Researcher: The target is bacterial dihydroneopterin aldolase, an enzyme of folate synthesis. Its sequence is MKIFFEGLELETIIGLWDWERKEKRIILCDCIVEFDYQKSDAIEDTINYADLATSFRKIAQDQSYYLLERLLEDLKTFMHENIPQLLAYQIKLTKIDVLEHAKCCGVEDTWSKSNKHSI

The starting nanobody, numbered sequentially along the chain, is QVQLQESGGGLVQAGGSLRLSCAASGSIYPIIAMDWDRQAPGKQRELVATIFSNGFTYYADSVKGRFTISRDNAKNTVYLQMNSLKPEDTAVYYCNAETEDDYGRYTDYWGQGTQVTVSS

The predicted pose of the binder on its target:
């Protein structure tokens, strides 16, 4: 089964520049998570996009980061630690208005259980 | 309107254990997460652990593997089991509860804090 959300607003302090450290900014998060529904009906039956989104927002709000990659790593680690039937995810973090000639920039990672263990 | 009652702090020797408790009452809106934060003298308050309403947990790197956050839904109470305590864990520990209203607005409520002192 897959759950997803797009354009989730994460409010956090992010960046290396002094002006970036002074106030929180909005980072956009797109996330797709796949987990083994056939293998267990008791993946607590409650893993839903709202719970995951709430958790991501609180983690970002409660922390500060220099690097966008570090926020991404925290969110990835959170999923691995809290979703025992995790099969795969795709997660992207987007900064808006960072580059003068680009709409946005960011980091993206994917993971799947078969990529890490079956090959 | 949420009232938080913390307990379980005290003096303990290094390597020892304590269990903190935080009981929440008076909430009109769902509590979406409860935290333990700590503040040592002359330092900024820092997050220690979070438990979300669905049972997800988050830990600061400095306590991972030593501290465990848990919840008793019947008592509306959150616990922090602190093992292998170190002098650097000495701080006032604060309970926090976060609620979400019908408009998606978040509100934080704080306890008054409980002192944890770890002696060498």
């Amino acid at each position: 089964m897959k759950i997803f959300f797009e354009g989730l607003e994460l409010e956090t302090i992010i960046g290396l520049w002094d002006w970036e450290r002074k106030e929180k900014r909005i980072i956009l998060c797109d996330c797709i998570v796949e987990f083994d529904y056939q293998k267990s009906d008791a993946i607590e039956d409650t893993i839903n996009y709202a719970d995951l989104a709430t958790s991501f927002r609180k983690i970002a709000q409660d922390q500060s980061y220099y690097l966008l990659e570090r926020l991404l790593e925290d969110l990835k680690t959170f999923m691995h630690e809290n979703i025992p039937q995790l099969l795969a995810y795709q997660i992207k973090l987007t900064k808006i208005d960072v580059l003068e000639h680009a709409k946005c920039c960011g980091v993206e990672d994917t993971w799947s259980k078969s990529n890490k263990h079956s090959i | 309107q949420v009232q938080l009652q913390e307990s379980g702090g005290g003096l303990v020797q290094a390597g020892g254990s304590l269990r903190l408790s935080c009981a929440a009452s008076g909430s009109i809106y769902p509590i979406i997460a409860m935290d333990w934060d700590r503040q040592a003298p002359g330092k900024q308050r820092e997050l220690v652990a979070t438990i979300f309403s669905n049972g997800f947990t988050y830990y600061a790197d400095s306590v991972k593997g030593r501290f465990t956050i848990s919840r008793d839904n019947a008592k509306n109470t959150v616990y922090l089991q602190m093992n292998s305590l170190k002098p650097e864990d000495t701080a006032v520990y604060y309970c926090n509860a976060e609620t979400e209203d019908d408009y998606g607005r978040y509100t934080d409520y704080w306890g008054q804090g409980t002192q944890v002192t770890v002696s060498s």

Where does it sit?

Modeller: On a mostly helical surface, where the target's L52, I59 and F78 offer hydrophobic contact among charged residues such as D51, R57, K58 and D62. The structures and binding effects are all computed, so they may be mistaken.

Researcher: What does the replacement F52M do in CDR2?

Modeller: Computed binding stays about level. The binder's F52 rests against the target's S55, K58 and F78, whereas methionine meets target E81 and P84 in a different pose. That says little about how methionine suits the original spot, and the baseline, our best design so far, stays unchanged.

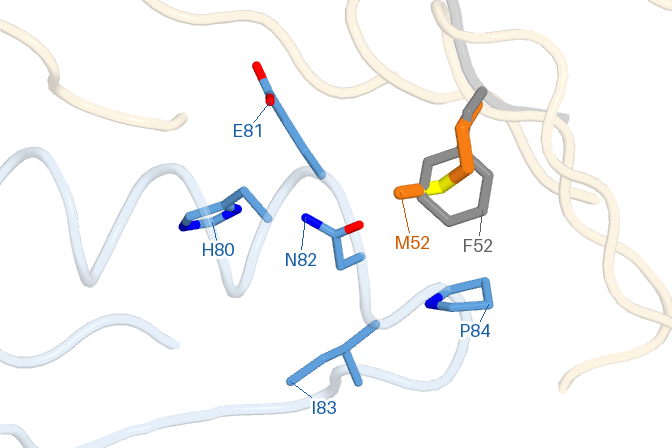
F52M near target E81 and P84, with the old binder laid onto the new pose; the old side chain is gray, the new one orange and target residues blue. Only one of the repeated predictions is pictured each time, with dashes for its possible hydrogen bonds; only those that persist from model to model count as bonds in the text.

Researcher: And Y58T, also in CDR2?

Modeller: That mutant is far less likely to bind, by the model. The tyrosine lies against target I59 and F78 and hydrogen-bonds to D74. With threonine no reliable pose emerges, probably because it is too short to cover that hydrophobic patch.

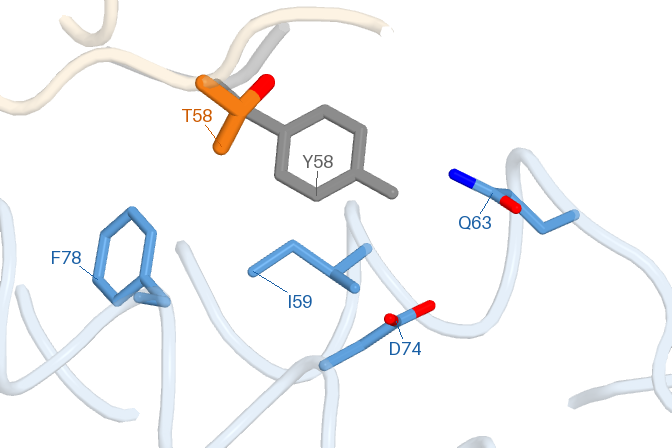
Y58T with target I59, Q63, D74 and F78.

Researcher: What about N54R/F56Y in the same loop?

Modeller: It is a much poorer predicted binder. In the baseline, N54 hydrogen-bonds to target D51, and F56 touches target I47, L52, F78 and N82. The mutant has no dependable pose, and this pair alone cannot show which replacement is responsible.

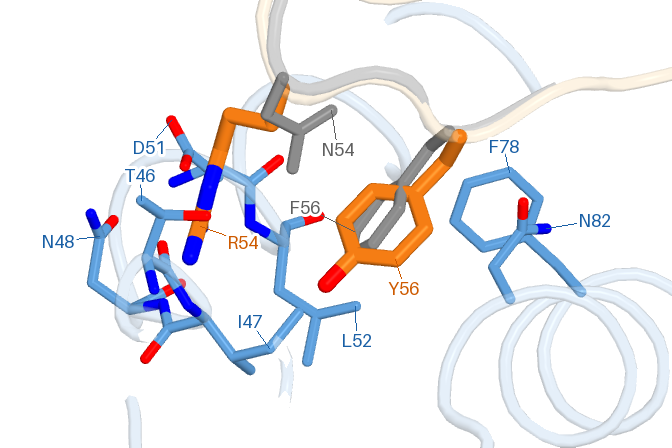
N54R/F56Y laid onto the earlier design's pose, near target D51, L52, F78 and N82.

Researcher: And N54R by itself?

Modeller: Computed binding goes down, though less steeply. Arginine forms a salt bridge with target D51 and a hydrogen bond to the T46 backbone, so the contacts don't explain the drop. Perhaps compact asparagine simply fits better.

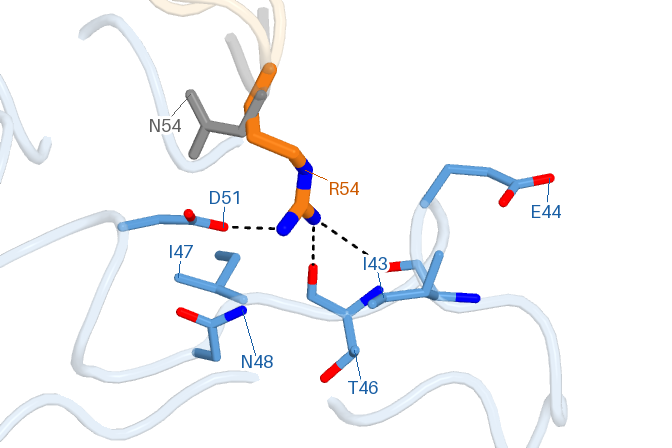
N54R with target T46, I47, N48 and D51.

Researcher: How does F52L fare?

Modeller: It is expected to reduce affinity sharply, and the model cannot settle on a pose. Leucine is still hydrophobic, but may lack the flat face that phenylalanine presents to target S55, K58 and F78.

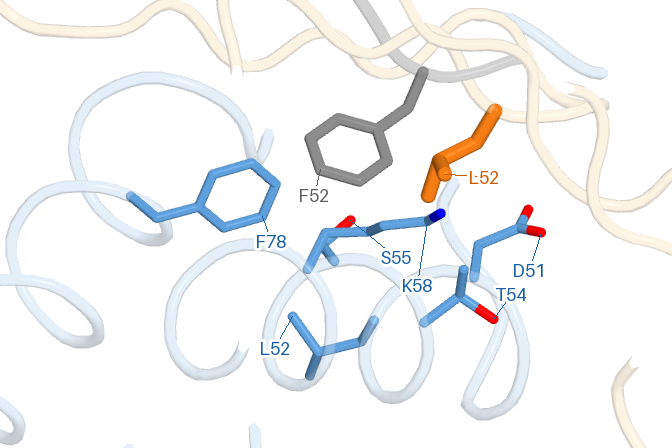
F52L with target S55, K58 and F78.

Researcher: What happens with Y58F/Y106M, spanning CDR2 and CDR3?

Modeller: This is a better predicted binder, and it becomes the baseline. The binder's F58 loses the hydrogen bond to target D74 but lies against I59, Q63, D74 and F78. M106 likewise gives up a hydrogen bond to target R57 while staying in contact. Neither hydroxyl seems essential, though the gain can't be assigned to either replacement.

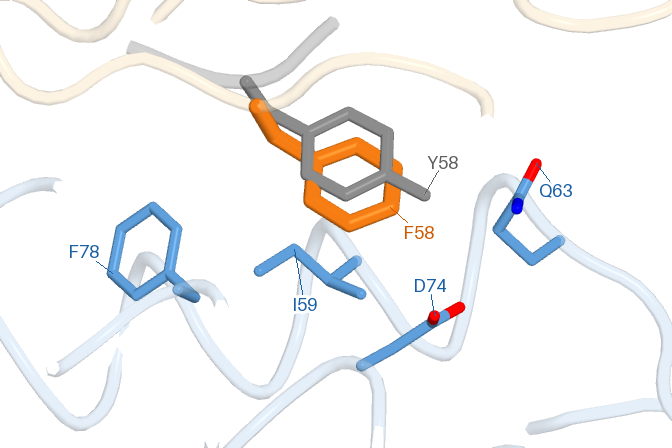
Y58F with target I59, Q63, D74 and F78.

Researcher: What does F56L do to that baseline?

Modeller: Computed binding falls a long way. Here F56 contacts target F78 and N82, and with leucine the pose becomes uncertain. A smaller side chain presumably covers too little of that surface.

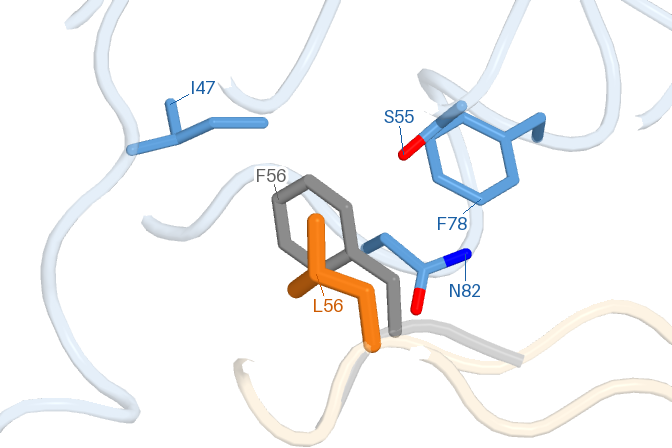
F56L with target I47, S55, F78 and N82.

Researcher: And F56W?

Modeller: That replacement is expected to enhance affinity, and it is carried forward. Tryptophan keeps target F78 and N82, extends to I47, D51, L52 and I83, and hydrogen-bonds to the N82 backbone. Its broader ring and NH donor plausibly suit this partly hydrophobic, partly polar patch.

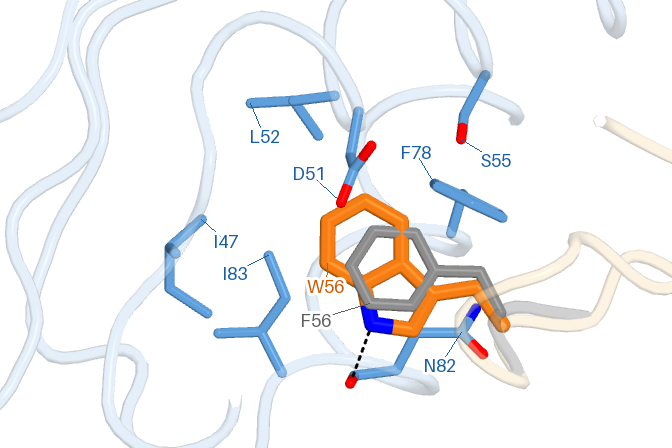
F56W with target I47, D51, L52, F78, N82 and I83.

Researcher: Does Y103E in CDR3 matter?

Modeller: The mutant scores about level with the baseline in the prediction. Neither side chain makes lasting contact with the target, which may be why the new charge goes unnoticed. Tyrosine stays.

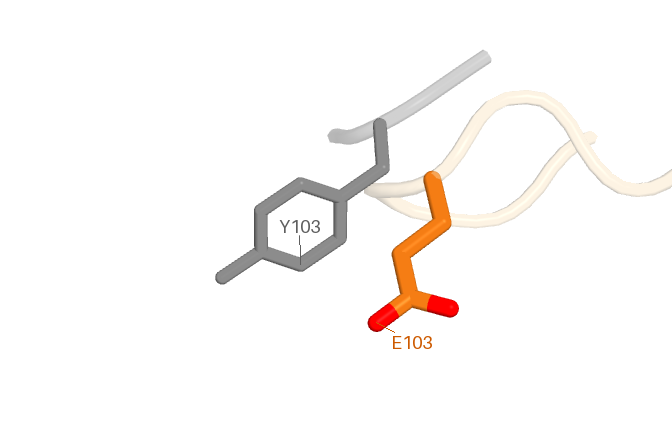
Y103E, with no target residue close enough to draw.

Researcher: What about S53A in CDR2?

Modeller: Predicted binding hardly moves, so serine stays. Although its neighbours in the loop touch the target, this position makes no steady contact with either side chain.

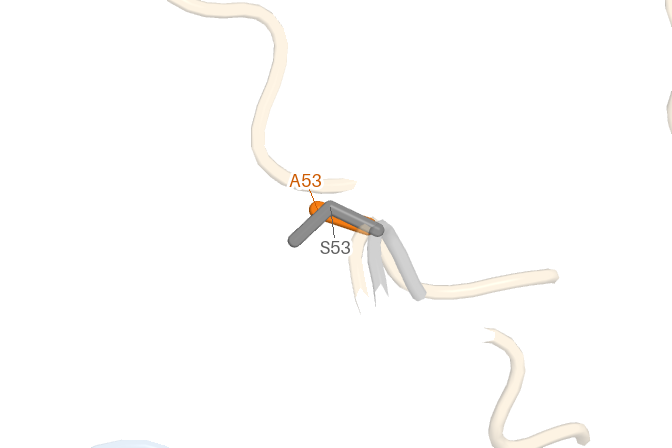
S53A, with no target residue within drawing range.

Researcher: How about E98D in CDR3?

Modeller: By the model, it is about as likely to bind, and it isn't kept. Aspartate preserves the salt bridge to target K58 but sits near the like charge of D62. Elsewhere, the binder's G104 gains a backbone hydrogen bond to target R57, and its F58 loses touch with Q63. These shifts may cancel.

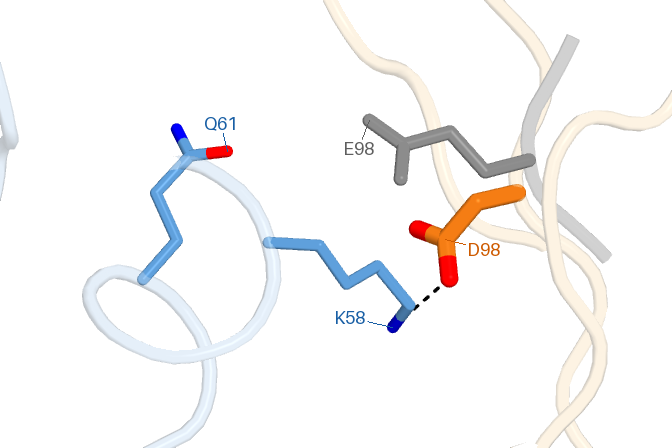
E98D with target K58 and Q61.

Researcher: And E98W?

Modeller: Computed binding goes up, making this the baseline. The salt bridge disappears, but tryptophan spreads across target K58, Q61 and D62. The binder's T50 now hydrogen-bonds to K58, M106 leans on that lysine too, and the G104 backbone bonds to target R57. Contacts from W56 to target I83 and F58 to Q63 are lost. Covering the lysine's long hydrocarbon stem seems worth more than this charge pair, perhaps because the binder's D35 already supplies one.

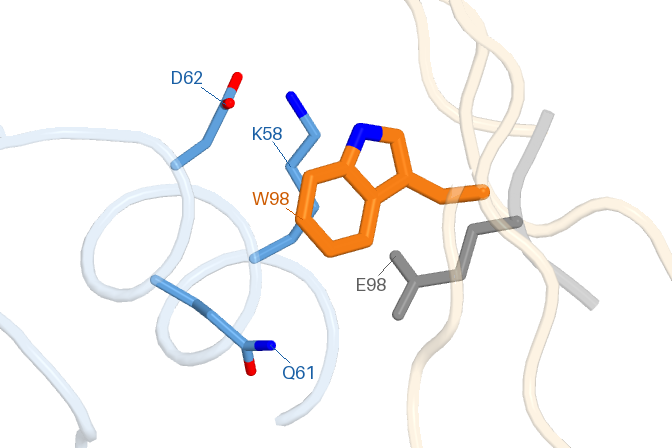
E98W with target K58, Q61 and D62.

Researcher: What does F52H give?

Modeller: A far poorer predicted binder. Histidine still touches target S55, K58 and F78, and adds a hydrogen bond to S55. However, the binder's T50 loses its hold on K58, and N54 its hydrogen bond to D51. The smaller, polar ring may unsettle its neighbours.

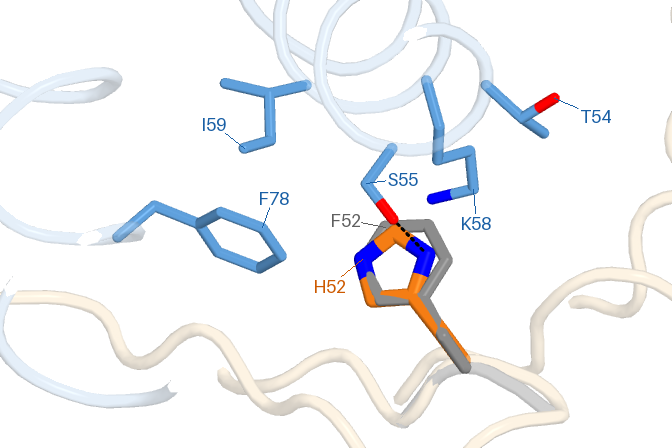
F52H with target S55, K58 and F78.

Researcher: And G104Y in CDR3?

Modeller: No real change in affinity is expected, and glycine stays. The hydrogen bond to target R57 comes from the backbone, so tyrosine makes it as well.

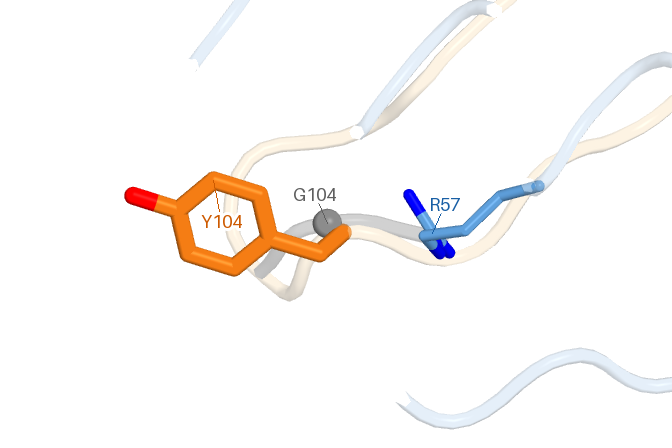
G104Y with target R57.

Researcher: How does F52L/M106T compare?

Modeller: It scores far below the baseline in the prediction. Leucine touches target D51, T54 and S55 but leaves K58 and F78. Threonine hydrogen-bonds to target R57, losing methionine's packing across R57, K58 and Q61. The binder's T50 hydrogen bond to K58 and E100 salt bridge to R57 also go. F52L alone fared badly on an earlier baseline, so M106T's share is unclear.

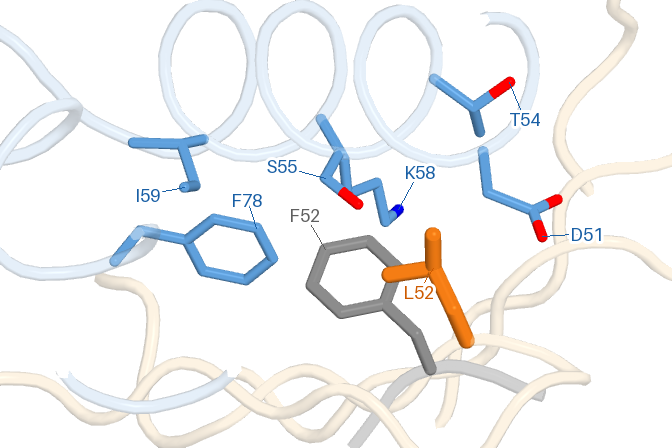
F52L with target D51, T54, S55, K58 and F78.

Researcher: What about G104S?

Modeller: Computed binding is essentially unchanged, as is the baseline. The backbone bond to target R57 persists, again suggesting that the side chain matters little here.

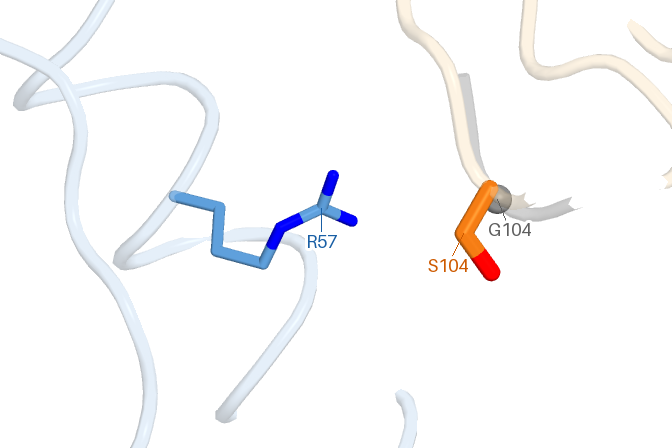
G104S with target R57.

Researcher: And A33H/T50S, in CDR1 and CDR2?

Modeller: That mutant is much less likely to bind, by the model, and has no convincing pose. Both original residues touch target K58, and T50 hydrogen-bonds to it. Histidine may crowd the lysine, or serine's missing methyl may loosen the fit; the two effects can't be separated.

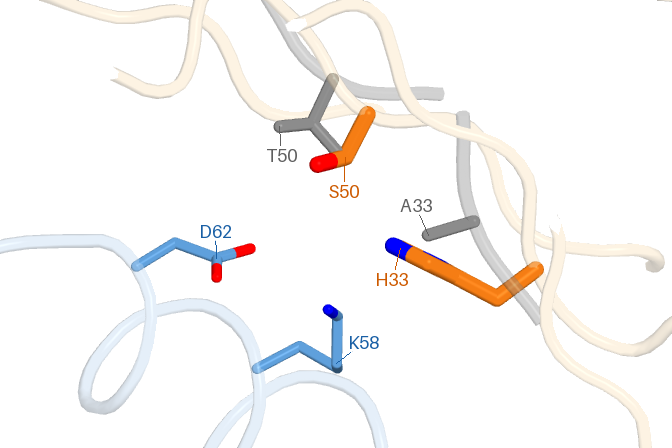
A33H/T50S with target K58 and D62.

Researcher: Which design is best overall?

Modeller: The one carrying F56W/Y58F/E98W/Y106M, a far better predicted binder than the start, with a confidently modelled interface. Its sequence is QVQLQESGGGLVQAGGSLRLSCAASGSIYPIIAMDWDRQAPGKQRELVATIFSNGWTFYADSVKGRFTISRDNAKNTVYLQMNSLKPEDTAVYYCNAWTEDDYGRMTDYWGQGTQVTVSS

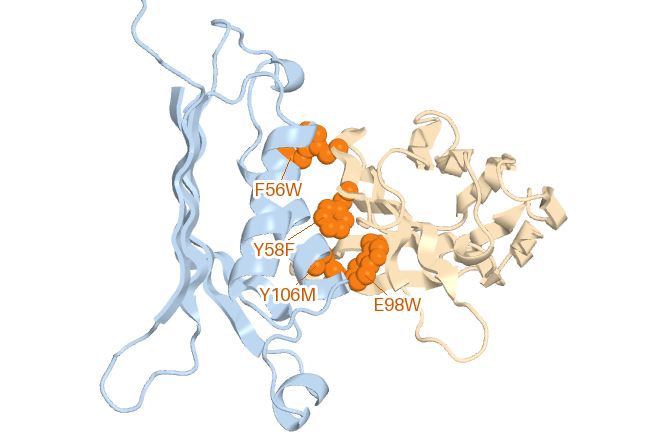
The final complex, with the target pale blue, the binder pale orange and side chains that differ from the start as orange spheres.

Researcher: So what does this target want from a binder?

Modeller: The predictions favor aromatic CDR2 residues around target F78: phenylalanine at binder positions 52 and 58, and tryptophan at 56. They also favor enclosing target K58, with small A33, hydrogen-bonding T50, acidic D35 and bulky, nonpolar W98 and M106. Around that core, the binder's N54 hydrogen-bonds to target D51, while its D61, K64 and E100 pair with target R70, E81 and R57.

Binder positions 53, 103 and 104 tolerate the replacements tried, without gain. The predictions argue against leucine or histidine at 52, arginine at 54, leucine at 56, threonine at 58, and the A33H/T50S pair. They generally favor broad, close packing here, and a new hydrogen bond or salt bridge does not by itself make up for a poorer fit.